Q: The target is an alpha/beta hydrolase fold protein from Betaproteobacteria: MNPATETVVLVHGLWMHGLVFGLLRRRLERSGFLTHAWSYPSVRHGLLANADALSRFLAGLHADPIHLVGHSLGGIVIANALARHPDARVRRCVLMGPPWSASRSATGLQRVPGISALIGRSMHDWLPAPRPQLPGVEIGVISGSRPIGLAGALVGLPRPHDGIVTVEETRVAGARDAVTLHVSHMEMLLSARCADQVAAFLHTGTFAHDAAESPAGQGIQP

The starting nanobody is: QVQLVESGGALVQPGGSLRLSCAASGFTVSEYYMRWYRQAPGKEREWVAGIFPSGNLTSYEDSVKGRFTISRDDARNTVYLQMNSLKPEDTAVYYCAKPRGGSRRGGGYYWGQGTQVTVSS

A: All structures and effects on binding here are computed predictions, not measurements.

Q: What does F52V, in the binder's CDR2, do?

A: It is predicted to be harmful. Phe52 lies against Asp196, Ala199 and Ala200 on a target helix, and valine is probably too short to cover that patch. The mutant cannot be placed reliably on the target.

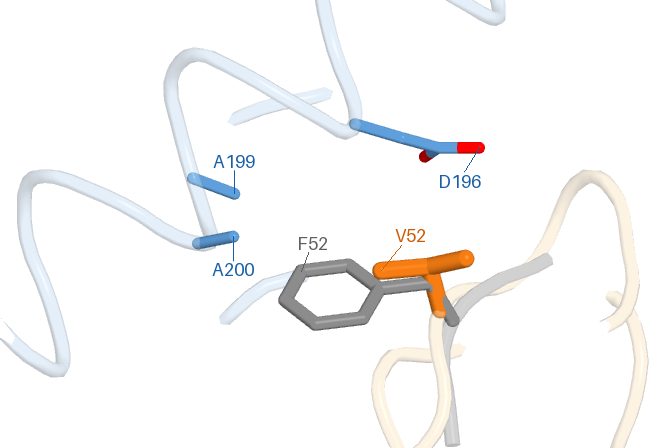
F52V beside target Asp196, Ala199 and Ala200, with the old side chain gray, the new one orange and target residues blue. Each close-up shows one of several predicted models, with close polar atoms joined by dashes; only those that persist from model to model count as bonds in the text.

Q: And Y32D, in CDR1?

A: A predicted loss. The binder's Tyr32 rests against target Arg30, and with aspartate the binding mode becomes uncertain. An opposite charge apparently cannot replace the ring's broad contact with arginine.

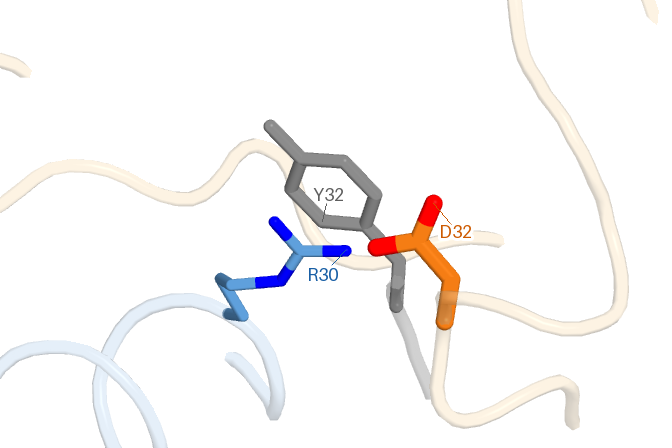
Y32D beside target Arg30.

Q: What about L57F, in CDR2?

A: This is predicted to be helpful. Leu57 touches target Asp196, Gln197 and Ala208; the larger phenylalanine keeps these and also reaches Arg193, which may explain the gain. This mutant becomes the parent sequence, the one to build on and compare against.

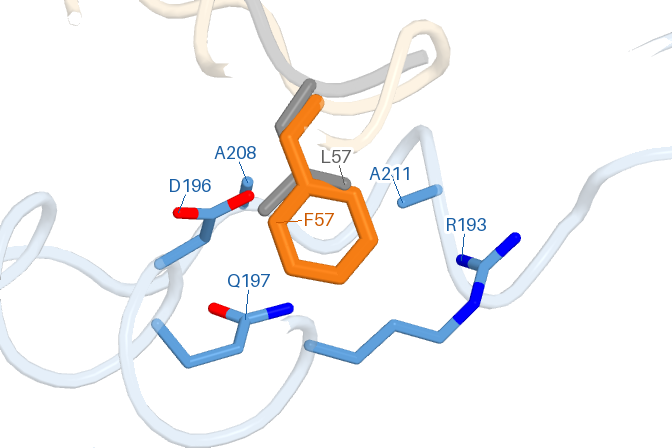
L57F with target Arg193, Asp196, Gln197, Ala208 and Ala211.

Q: How does E31D, in CDR1, fare?

A: It is predicted to be harmless but no improvement, so it is not kept. The shorter acid preserves the salt bridge to target Arg30, while the binder's framework Trp111 loses its hydrogen bond and packing with target Asn2.

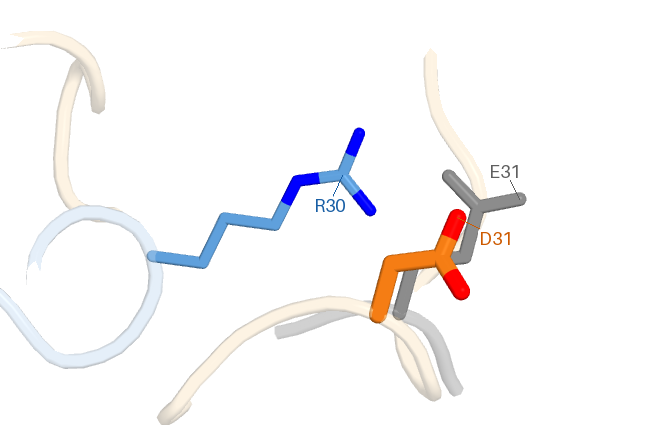
E31D beside target Arg30.

Q: What happens with F57N/G106S, in CDR2 and CDR3?

A: A large predicted loss, with no dependable model of the complex. Small, polar asparagine replaces the ring spanning target Arg193, Asp196, Gln197 and Ala208, and serine replaces a flexible glycine that only grazes target Leu34. Either substitution could be responsible.

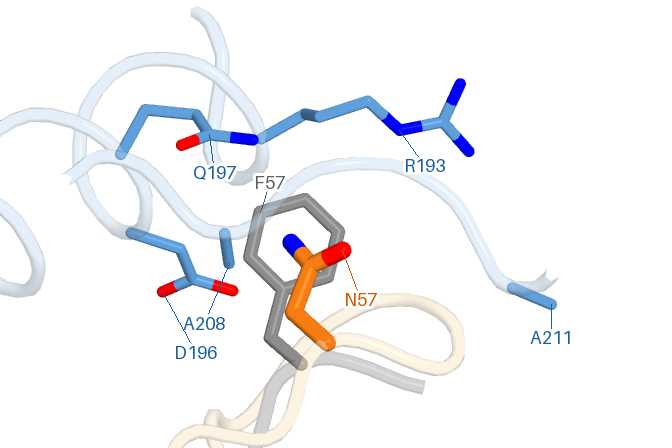
F57N with target Arg193, Asp196, Gln197, Ala208 and Ala211.

Q: And S54R, in CDR2?

A: It is predicted to be very harmful. Ser54 hydrogen-bonds to target Asp196 through both backbone and side chain. Arginine could in principle pair with that acid, but no convincing complex emerges, suggesting it is too long for this spot.

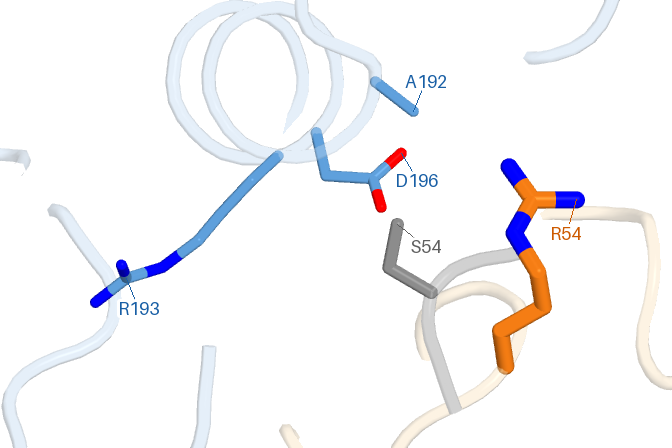
S54R with target Ala192, Arg193 and Asp196.

Q: What of P53D/S103Y, in CDR2 and CDR3?

A: The pair brings a large predicted loss and leaves the binder's placement unclear. Ser103 hydrogen-bonds to target Glu29 and the Thr35 backbone while touching Leu34, a niche tyrosine may not fit. Pro53 sits at the edge of target Asp196, which might repel another acid. The two effects cannot be separated.

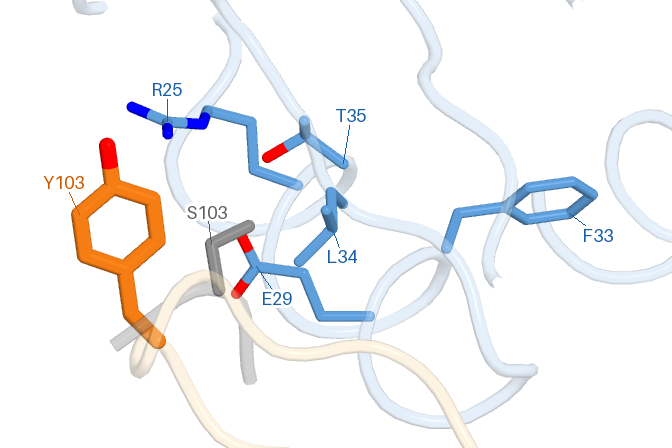
S103Y, laid onto the parent's pose, with target Glu29, Leu34 and Thr35.

Q: What does Y33H do in CDR1?

A: It gives a predicted gain and joins the parent sequence. Like tyrosine, histidine makes a backbone-to-backbone hydrogen bond with target Arg30 and contacts Ser31 and His203. Elsewhere, binder Arg35 now packs against target His203, binder Ser54 meets target Ala192, and binder Tyr109 trades target Pro3 for Gly32. The smaller ring may let its neighbours settle closer.

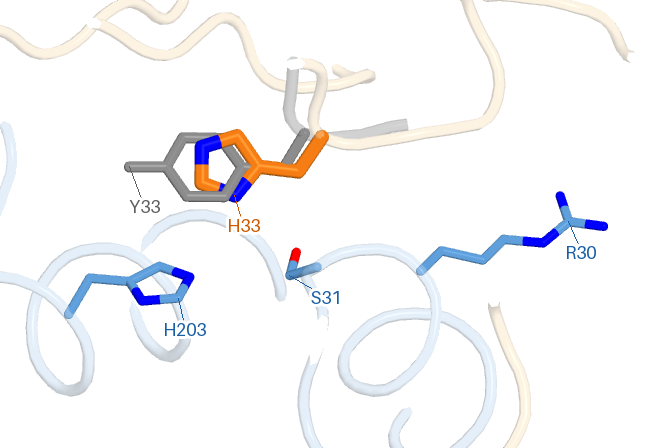
Y33H with target Arg30, Ser31 and His203.

Q: How about P99R, in CDR3?

A: That is predicted to be very harmful. Pro99 nestles against target Arg30, Ser31 and Gly32, where a helix ends. The mutant has no trustworthy pose, perhaps because long, flexible arginine cannot reproduce that compact fit.

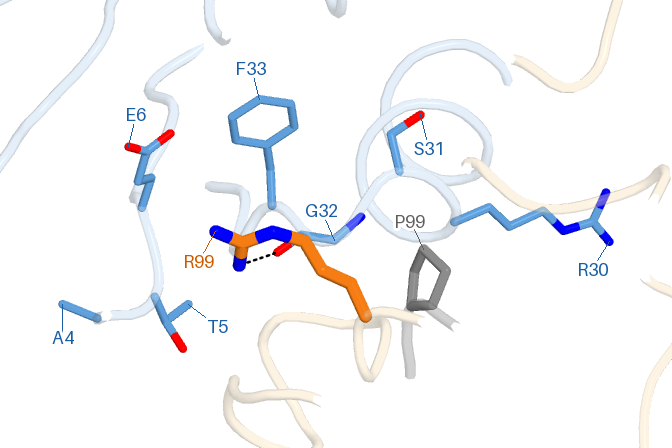
P99R with target Arg30, Ser31, Gly32 and nearby residues.

Q: And G101I, also in CDR3?

A: A predicted loss. Gly101 only brushes target Glu29 and Arg30, whereas isoleucine packs against both, so the contacts do not explain the result. The loop may need glycine's backbone freedom.

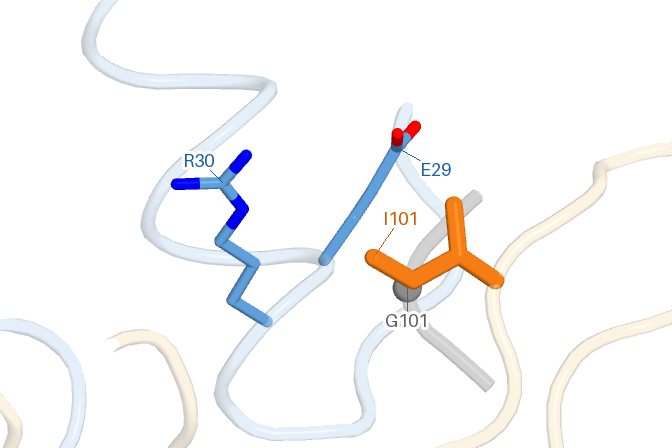
G101I beside target Glu29 and Arg30.

Q: What comes of Y32S/H33Y, in CDR1?

A: The predicted loss is large, and the binding mode is unresolved. Serine removes the ring lying against target Arg30, while H33Y undoes the earlier gain beside target Ser31 and His203. The earlier parent sequence has a defined pose with Tyr33, so Ser32 is the likelier cause of the disruption.

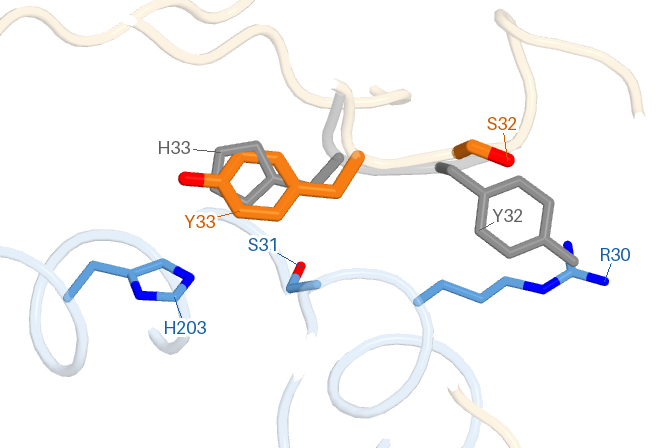
Y32S/H33Y, laid onto the parent's pose, with target Arg30, Ser31 and His203.

Q: What about F52Y/F57L, in CDR2?

A: A large predicted gain, and both substitutions enter the parent sequence. Tyr52 keeps the ring's contacts with target Asp196, Ala199 and Ala200, and adds packing and a hydrogen bond to His203. Leu57 retains target Asp196, Gln197, Ala208 and Ala211 but gives up Ala200, which Phe57 touches in the outgoing parent. Binder Ser54 and Tyr109 lose target Ala192 and Gly32, respectively. Tyrosine's hydroxyl is a plausible source of the gain, but no mutant isolates it.

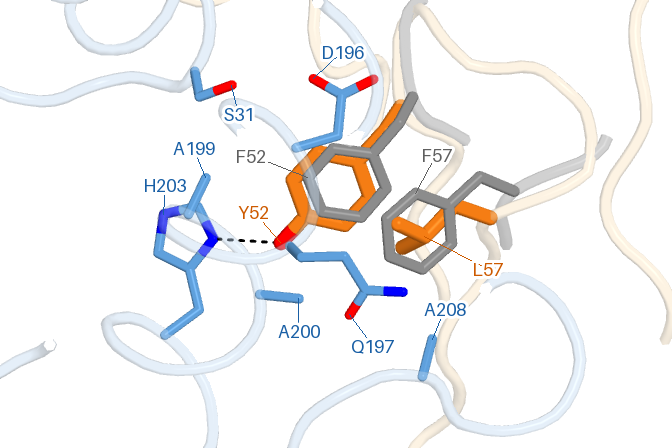
F52Y/F57L with target Asp196, Gln197, Ala199, Ala200, His203 and Ala208.

Q: How does P53K/G101H, in CDR2 and CDR3, turn out?

A: It is predicted to be very harmful, with no reliable placement on the target. Pro53 makes only glancing contact with target Asp196, as Gly101 does with target Glu29 and Arg30. Both may matter more for loop shape, though neither substitution can be singled out.

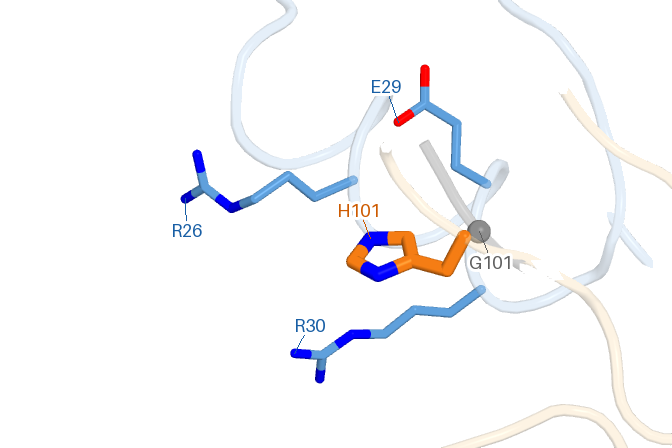
G101H with target Arg26, Glu29 and Arg30.

Q: And P99L, in CDR3?

A: This carries a large predicted loss. Leucine still touches target Ser31 and Gly32 but loses Arg30. Further along the loop, binder Ser103 loses its hold on target Glu29, Leu34 and Thr35, suggesting that proline helps position CDR3. A new contact between binder Asn56 and target Gly219 does not compensate.

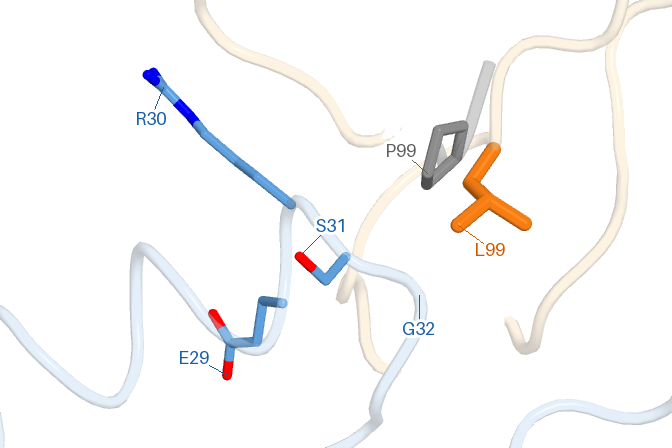
P99L with target Glu29, Arg30, Ser31 and Gly32.

Q: What does Y32L do in CDR1?

A: It is predicted to be very harmful. Leucine still touches target Arg30, but binder Glu31 loses its salt bridge to that arginine. Binder Tyr52 and Leu57 also stop packing against target His203 and Ala211, respectively. Tyrosine's flat ring may hold the arginine in a way that a branched side chain cannot.

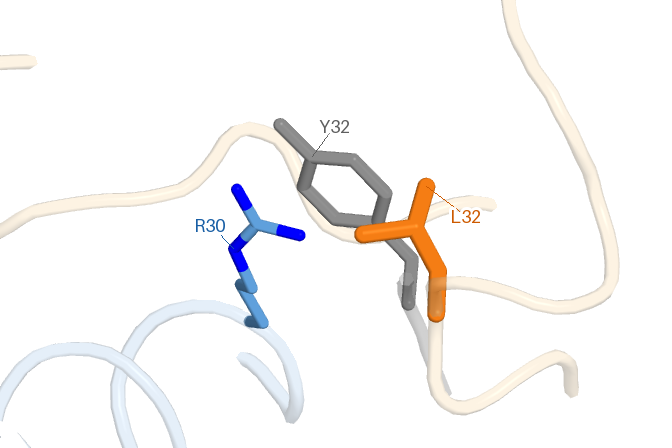
Y32L beside target Arg30.

Q: And P99Q, in CDR3?

A: A large predicted loss. Proline's fit against target Arg30, Ser31 and Gly32 gives way to an uncertain complex. With charged, hydrophobic and polar replacements all faring badly, its compact, rigid ring is probably what matters.

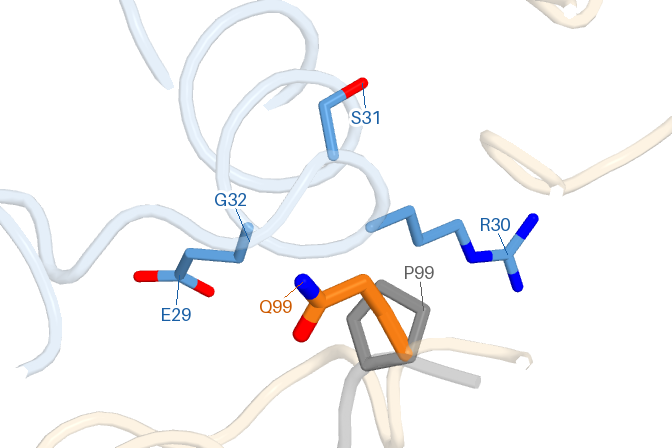
P99Q with target Glu29, Arg30, Ser31 and Gly32.

Q: Which design comes out best overall?

A: The starting nanobody with Y33H/F52Y, position 57 having returned to leucine. It shows a large predicted gain over the start, and its interface is modelled with confidence: QVQLVESGGALVQPGGSLRLSCAASGFTVSEYHMRWYRQAPGKEREWVAGIYPSGNLTSYEDSVKGRFTISRDDARNTVYLQMNSLKPEDTAVYYCAKPRGGSRRGGGYYWGQGTQVTVSS

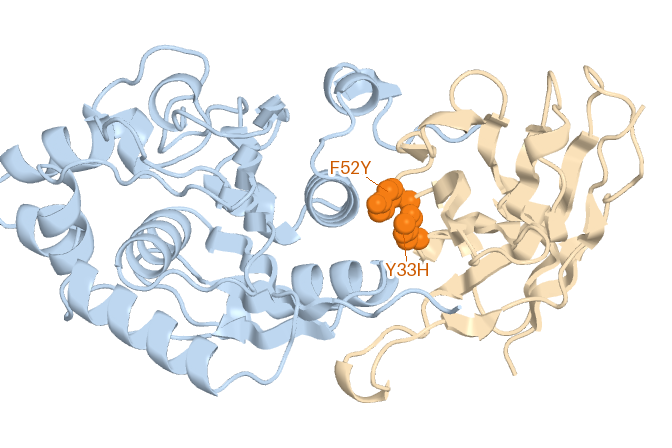
The final complex, with the target pale blue, the binder pale orange and the Y33H/F52Y side chains as orange spheres.

Q: So what does this target want from a binder?

A: The predictions favor a grip on two patches. Along the target helix carrying Asp196 and His203, they favor an aromatic ring at binder position 52, with a hydrogen-bonding tyrosine in the best design, and a small polar Ser54 against the acid. Position 57 suits a hydrophobic leucine or phenylalanine. At binder position 33, which touches both patches, histidine is preferred to tyrosine.

Around target Arg30, they favor the binder's aromatic Tyr32 and rigid Pro99, accept either acid at position 31, and prefer glycine to isoleucine at 101. Binder Ser103 supplies hydrogen bonds nearby, though it is never changed alone. Binder Arg35 links target Ser31 and His203, and binder Tyr37, Gly108, Tyr109 and Trp111 meet the target's N-terminal stretch, but their preferences are untested.

The predictions argue against removing the binder's rings at 32 and 52, replacing Pro99, or adding bulk at 54 and 101, even where an opposite charge or extra packing looks attractive.